Side chains at the interface between a minibinder and a Bacteroidota toxin

The surface covered by the binder was a mostly helical face of a toxin from Bacteroidota, with a short stretch of strand at one edge. Aromatic and aliphatic side chains lay there among several acidic ones.

The target sequence: MNFKLSKEAEKDAENIWLYTHENWSIEQAERYLNLIFDEIDYLCLKPKSGFEFGNMRDGYWRSKVKSHYIYYKINLKENELEIIRILHEMMHVENQLGRS

The starting design, a 75-residue minibinder: MTDEDALEALRRGREMLAAVPQSRAERARRGRPLITPDDVAAMRDFIERLEEARRAGDAQQVKRLLISIRGLLSS

Modelled complex:
């Protein structure tokens, strides 16, 4: 299946790139972004390889890449992986997902 | 992500590159680092790769490069 980034997930990825650039290097920012997109590509092939997330939100999944979780939904009707957020592992996801 | 998003990223990236001499003069005057040689090299590389990905119809690479360009512009 193909994937679609929410506007919030796009901004999340931009902020991860910026943080990595500021603290390490452009090369490391590129490398980290590539790891995130490589996991998204894998999830497009095997969408249920992540963890089904939370009794409070139906149909949410997550997968971990380094210090971040990719939060996503599987849209079987559109054959599409919906990338909702990409959040640091220390964040309280319930508050963040209410905005997507 | 749309073709309009890619065109806007190209425009903004090219604007950044065109401003480099002024940014260097402003840095010398104010003593602030704004744009490094590494940032310039990276933006040139991203723009070239984004143009290539657009011509090839590589939607996944376009999305990846948009993120990198926007991240660098936010620096």

All structures here were computed rather than measured, and every verdict on binding was a prediction drawn from a modelled interface.

The binder met the toxin mainly through its third helix, with further contacts from its second helix and both ends of its chain. At each step, substitutions were made in the current lead, meaning the best design up to that point, and the variant was compared with it.

1. G71A changed a glycine in the binder's third helix that only grazed the target's Glu14, Trp17 and Leu18. The variant was predicted to bind better and became the current lead. Ala71 rested against Glu14 and Trp17, while the binder's Arg64 moved its salt bridge from the target's Asp38 to Glu30. The added methyl group probably filled a small gap, and alanine also favors a helix more than glycine does.

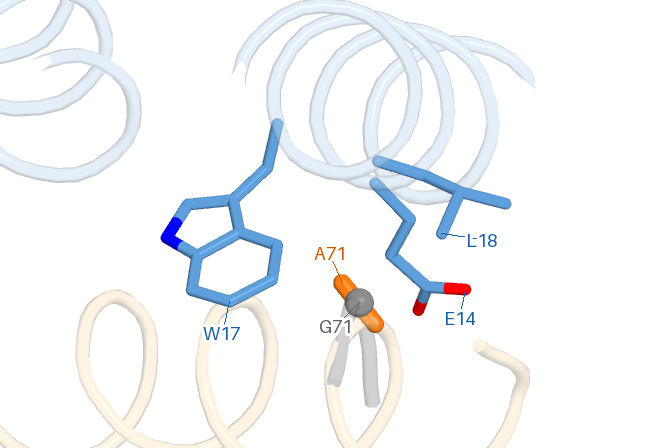
G71A beside the target's Glu14, Trp17 and Leu18, with the old side chain in gray, the new one in orange and target residues in blue. Dashes in these pictures mark polar contacts in a single prediction; only those that persist from model to model count as bonds in the text.

2. Q60S shortened a glutamine near the start of the third helix, where it lay against the target's Phe3. The modelled interface improved, and the substitution was kept. Ser60 still touched Phe3 and added a hydrogen bond to the target's Asp41. The binder's Arg64 left the target's Glu30 and Leu33 to pair with Asp38 and Asp41. A short hydroxyl side chain seemed well suited to this acidic edge.

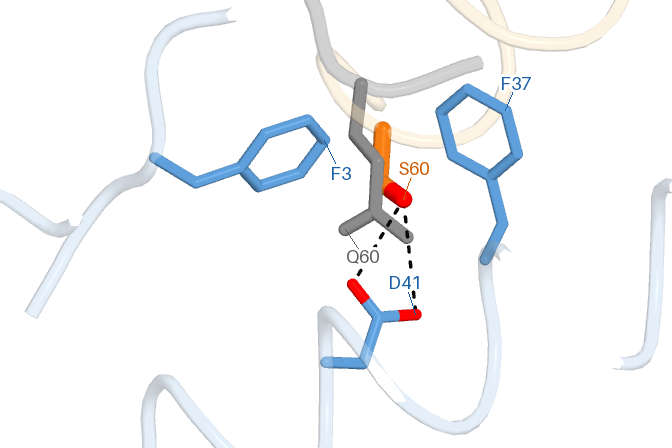
Q60S with the target's Phe3, Phe37 and Asp41.

3. K63A removed a third-helix lysine that touched the target's Phe3 and formed a hydrogen bond to its backbone. This was predicted to be helpful and was carried forward. Ala63 gave up the hydrogen bond but nestled against both Phe3 and Phe37 of the target. A compact nonpolar group probably fitted these two rings better than a long, charged chain.

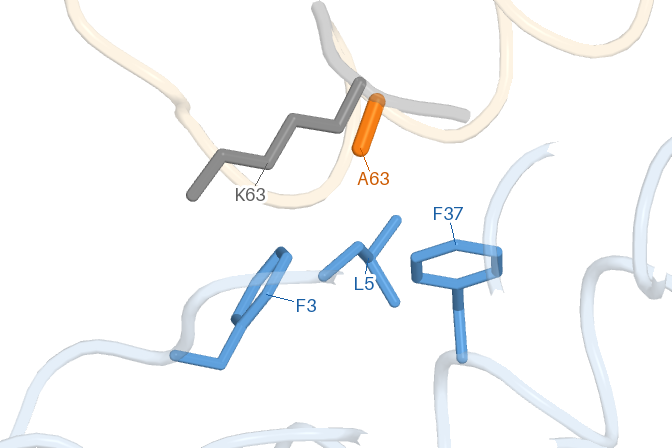
K63A near the target's Phe3, Leu5 and Phe37.

4. R70L replaced a third-helix arginine that formed salt bridges with the target's Glu10 and Glu14. The variant was predicted to bind worse and was set aside. Leu70 made only a glancing contact with Glu14, and both bridges were gone. The likely cost was the lost charge pairing, since a hydrocarbon side chain has little to offer two carboxylates.

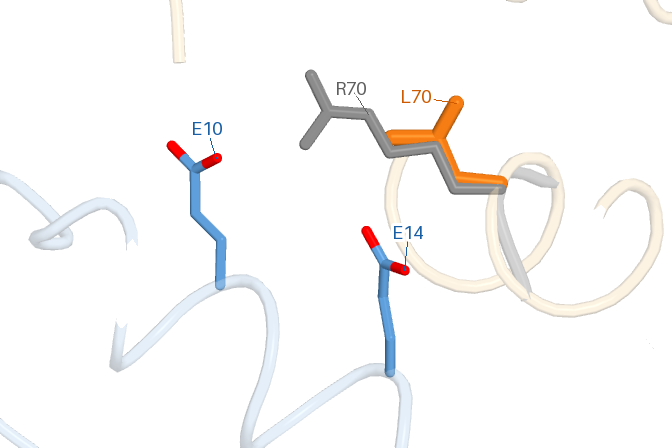
R70L with the target's Glu10 and Glu14.

5. A63Q put glutamine in place of the binder alanine that sat against the target's Phe3 and Phe37. The modelled interface deteriorated, so alanine stayed. Gln63 kept Phe37, reached the target's Leu5 and made a hydrogen bond to Glu10, but it lost Phe3. The bond from the binder's Ser60 to the target's Asp41 also disappeared. Lysine and glutamine had each offered a hydrogen bond here and each trailed alanine, suggesting that a compact fit mattered more.

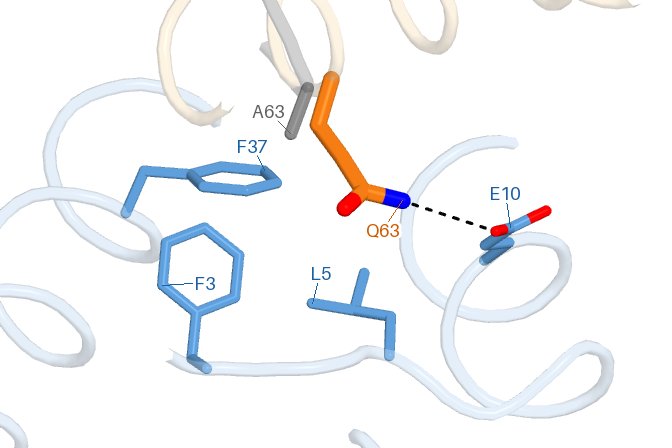
A63Q among the target's Phe3, Leu5, Glu10 and Phe37.

6. S60E exchanged the binder serine that touched the target's Phe3 and shared a hydrogen bond with Asp41. The substitution was predicted to be harmful and was dropped. Glu60 still met Phe3, but it brought a negative charge close to Asp41. Trading a hydrogen bond for repulsion probably outweighed the contacts gained elsewhere.

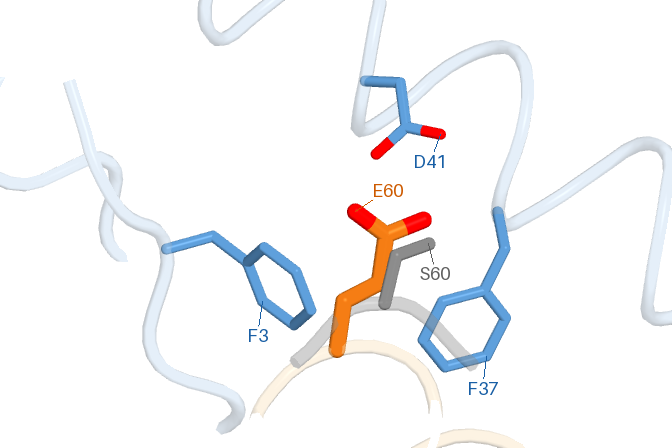
S60E beside the target's Phe3, Phe37 and Asp41.

7. I67M/S74V altered two third-helix residues. Ile67 sat among the target's Ala13, Glu14, Leu33 and Phe37, whereas Ser74 hardly reached the target's Leu18. The variant was predicted to bind far worse, and the current lead stood. Met67 lost Leu33 and extended to the target's Leu5 and Glu10, while Val74 settled against Leu18. Flexible methionine may have filled the hydrophobic patch less snugly than branched isoleucine, but valine is also a weak helix former, and the two effects could not be separated.

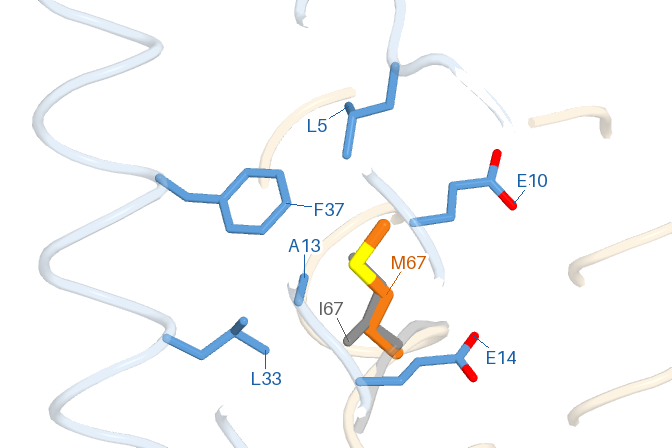
I67M with the target's Leu5, Glu10, Ala13, Glu14, Leu33 and Phe37.

8. I67N/R70K changed that same isoleucine, together with the binder arginine that bridged the target's Glu10 and Glu14. The modelled interface deteriorated sharply, and neither substitution was kept. The variant could not be placed reliably on the toxin, so its contacts were unknown. Polar asparagine would plausibly suit the hydrophobic patch poorly, and lysine may span two glutamates less readily than arginine. Both variants lacking Ile67 had now fared very badly, which pointed to that residue without isolating it.

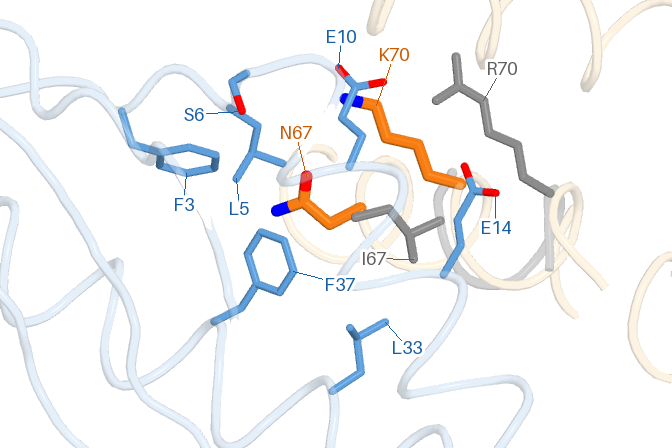
I67N/R70K laid onto the earlier design's pose, with the target's Phe3, Leu5, Ser6, Glu10, Glu14, Leu33 and Phe37.

9. F46Q replaced a phenylalanine in the binder's second helix that leaned on the target's Trp17. It was predicted to be very harmful, and phenylalanine remained. Gln46 formed a hydrogen bond to the target's Glu30 but no longer lay against Trp17. A polar bond, which must compete with water, was apparently a poor exchange for nonpolar bulk at this position.

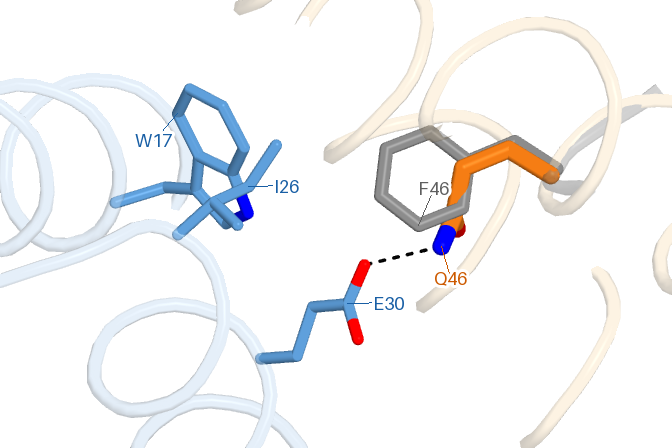
F46Q near the target's Trp17, Ile26 and Glu30.

10. L72F enlarged a third-helix leucine that also touched the target's Trp17. Predicted binding was about the same, so the current lead was retained. Phe72 kept Trp17 and reached the target's Ile26, as did the binder's Phe46, while the binder's Ala42 lost its contact with that isoleucine. The ring seemed to redistribute the packing with no net benefit.

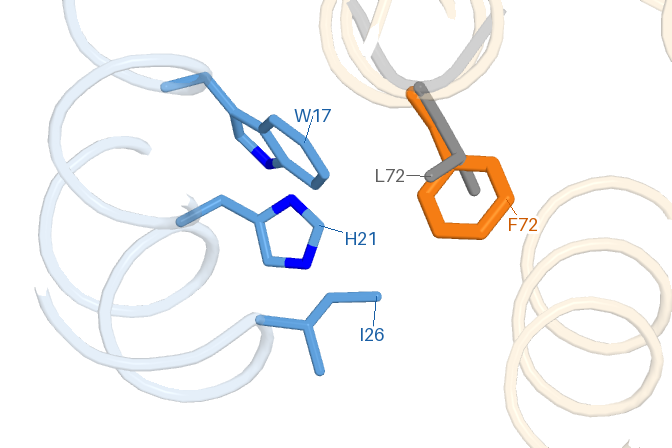
L72F with the target's Trp17, His21 and Ile26.

11. F46I/R64H involved both contacting helices. Phe46 lay against the target's Trp17, while Arg64 touched the target's Phe37, made a hydrogen bond to Asn34 and paired with Asp38 and Asp41. The combination was predicted to be harmless, but it offered no clear gain and was not adopted. Ile46 met the target's Glu30 instead of Trp17. His64 lost the salt bridges, yet formed hydrogen bonds to Glu30 and Asn34 and pressed against the target's Leu33 and Phe37. Those contacts may have offset the losses. Isoleucine may also have preserved nonpolar bulk that glutamine lacked, although neither substitution was tested alone.

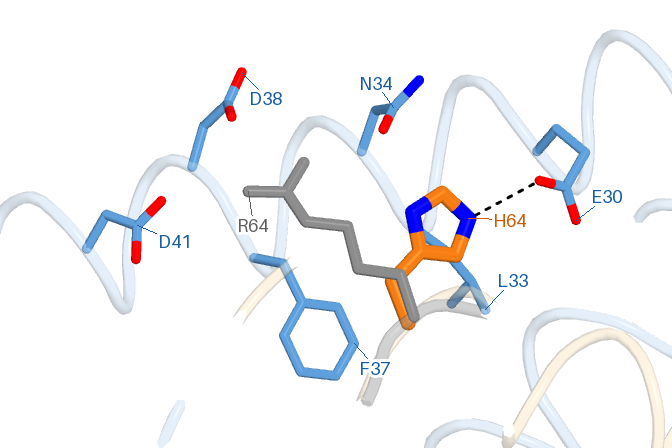
R64H among the target's Glu30, Leu33, Asn34, Phe37, Asp38 and Asp41.

12. L72M returned to the binder leucine resting on the target's Trp17. The modelled interface was essentially unchanged, and leucine stayed. Met72 made the same contact, with nothing gained or lost elsewhere. Since leucine, phenylalanine and methionine performed alike, this position seemed to accept sizeable hydrophobic side chains of several shapes.

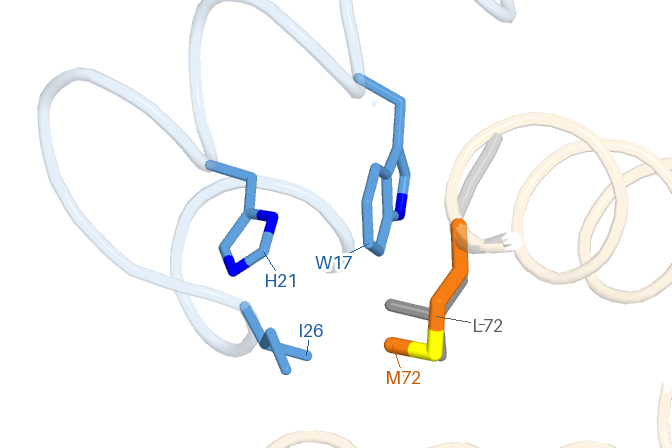
L72M beside the target's Trp17, His21 and Ile26.

13. R24N/D39Q changed a first-helix arginine with no lasting target contact and a second-helix aspartate that, in the current lead, only brushed the target's His21 and Ile26. The variant was predicted to bind better, and both substitutions were carried forward. Asn24 likewise had no consistent partner, while Gln39 lay against Ile26. Around the target's Glu30, the binder gained a Phe46 contact and a Ser68 hydrogen bond, and lost both a close approach by negative Asp45 and an Arg49 salt bridge. The longer, neutral glutamine may have suited Ile26 better, but the credit belonged to the pair.

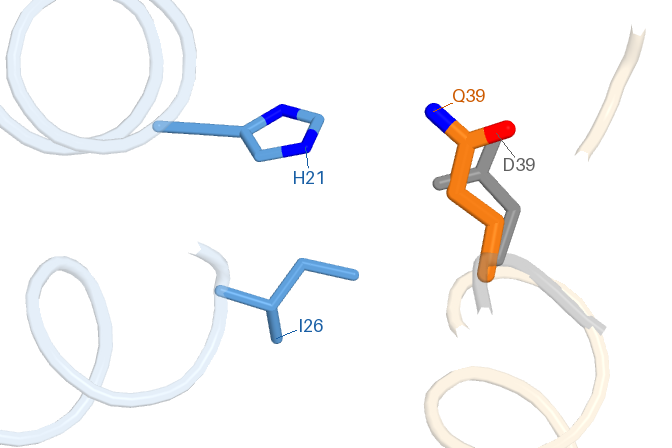
D39Q with the target's His21 and Ile26.

14. D38Y replaced the binder's own Asp38, a second-helix residue that scarcely touched the target's Ile26. The substitution was predicted to be harmless, though no real advance, and was left out. Tyr38 made equally little contact, despite some reshuffling of polar bonds elsewhere. The position probably lay too far out on the rim for a larger side chain to matter.

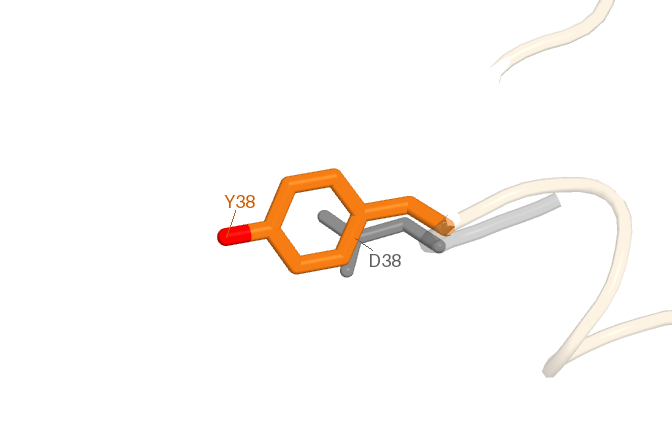
D38Y on the binder, with no target residue near enough to be drawn.

15. A42S added a hydroxyl to a second-helix alanine that sat against the target's Ile26. The modelled interface held about level, and the current lead kept its alanine. Ser42 preserved the Ile26 contact, suggesting that either small side chain could fit. The binder's Ser68 switched its hydrogen bond from the target's Glu30 to Trp17, as it had in the previous step, again with no evident effect.

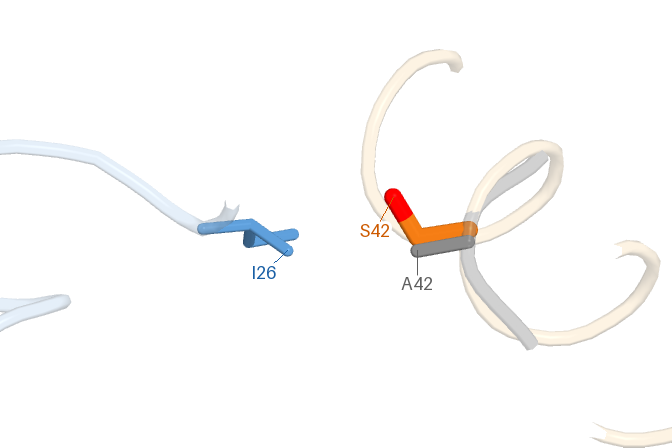
A42S next to the target's Ile26.

16. A71F placed an aromatic ring where the binder's alanine by now touched the target's Glu14, Trp17 and Leu18. The variant was predicted to bind worse and was not kept. Phe71 retained Trp17 and Leu18 and reached the target's His21, but it lost Glu14, and the binder's neighboring Leu72 came away from Trp17. With glycine apparently too small and phenylalanine too bulky, the space seemed best matched to a methyl group.

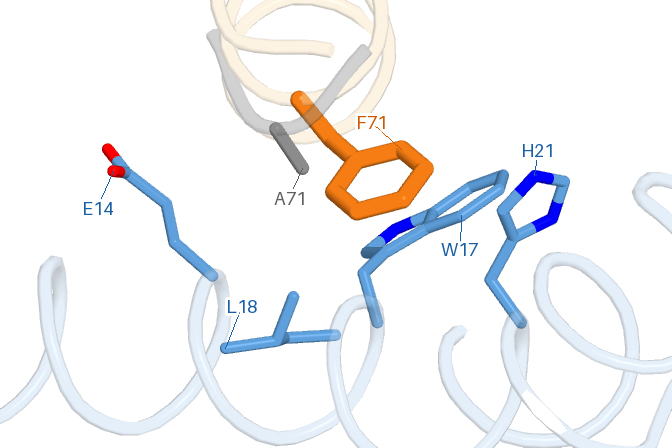
A71F among the target's Glu14, Trp17, Leu18 and His21.

The best design overall was the one from step 13, carrying R24N/D39Q/Q60S/K63A/G71A. It was predicted to bind far better than the starting design, and its interface was modelled with confidence.

Its sequence: MTDEDALEALRRGREMLAAVPQSNAERARRGRPLITPDQVAAMRDFIERLEEARRAGDASQVARLLISIRALLSS

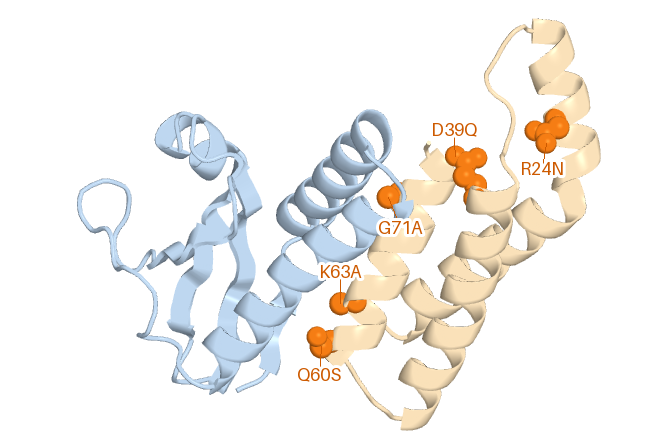
The whole final complex, with the target in pale blue, the binder in pale orange and the side chains that differ from the start as orange spheres.

For this target, the predictions favored a closely fitting third helix with a nonpolar center. The binder's Ile67 covered the patch around the target's Ala13, Leu33 and Phe37, flanked by alanines at binder positions 63 and 71. Polar partners met the surrounding acids: the binder's Arg70 for the target's Glu10 and Glu14, and its Ser60 for the target's Asp41. The binder's Arg64 paired with the target's Asp38 and Asp41, although histidine was tolerated there alongside F46I.

Near the target's Trp17 and Ile26, the predictions favored hydrophobic bulk at binder position 46 and accepted several hydrophobic shapes at 72, as well as alanine or serine at 42. Glutamine at 39 was preferred in combination with asparagine at 24. They weighed against a negative charge at 60, long polar side chains at 63, glycine or a large ring at 71, glutamine at 46 and loss of the positive charge at 70. Replacing Ile67 also looked risky, though that evidence came only from paired substitutions.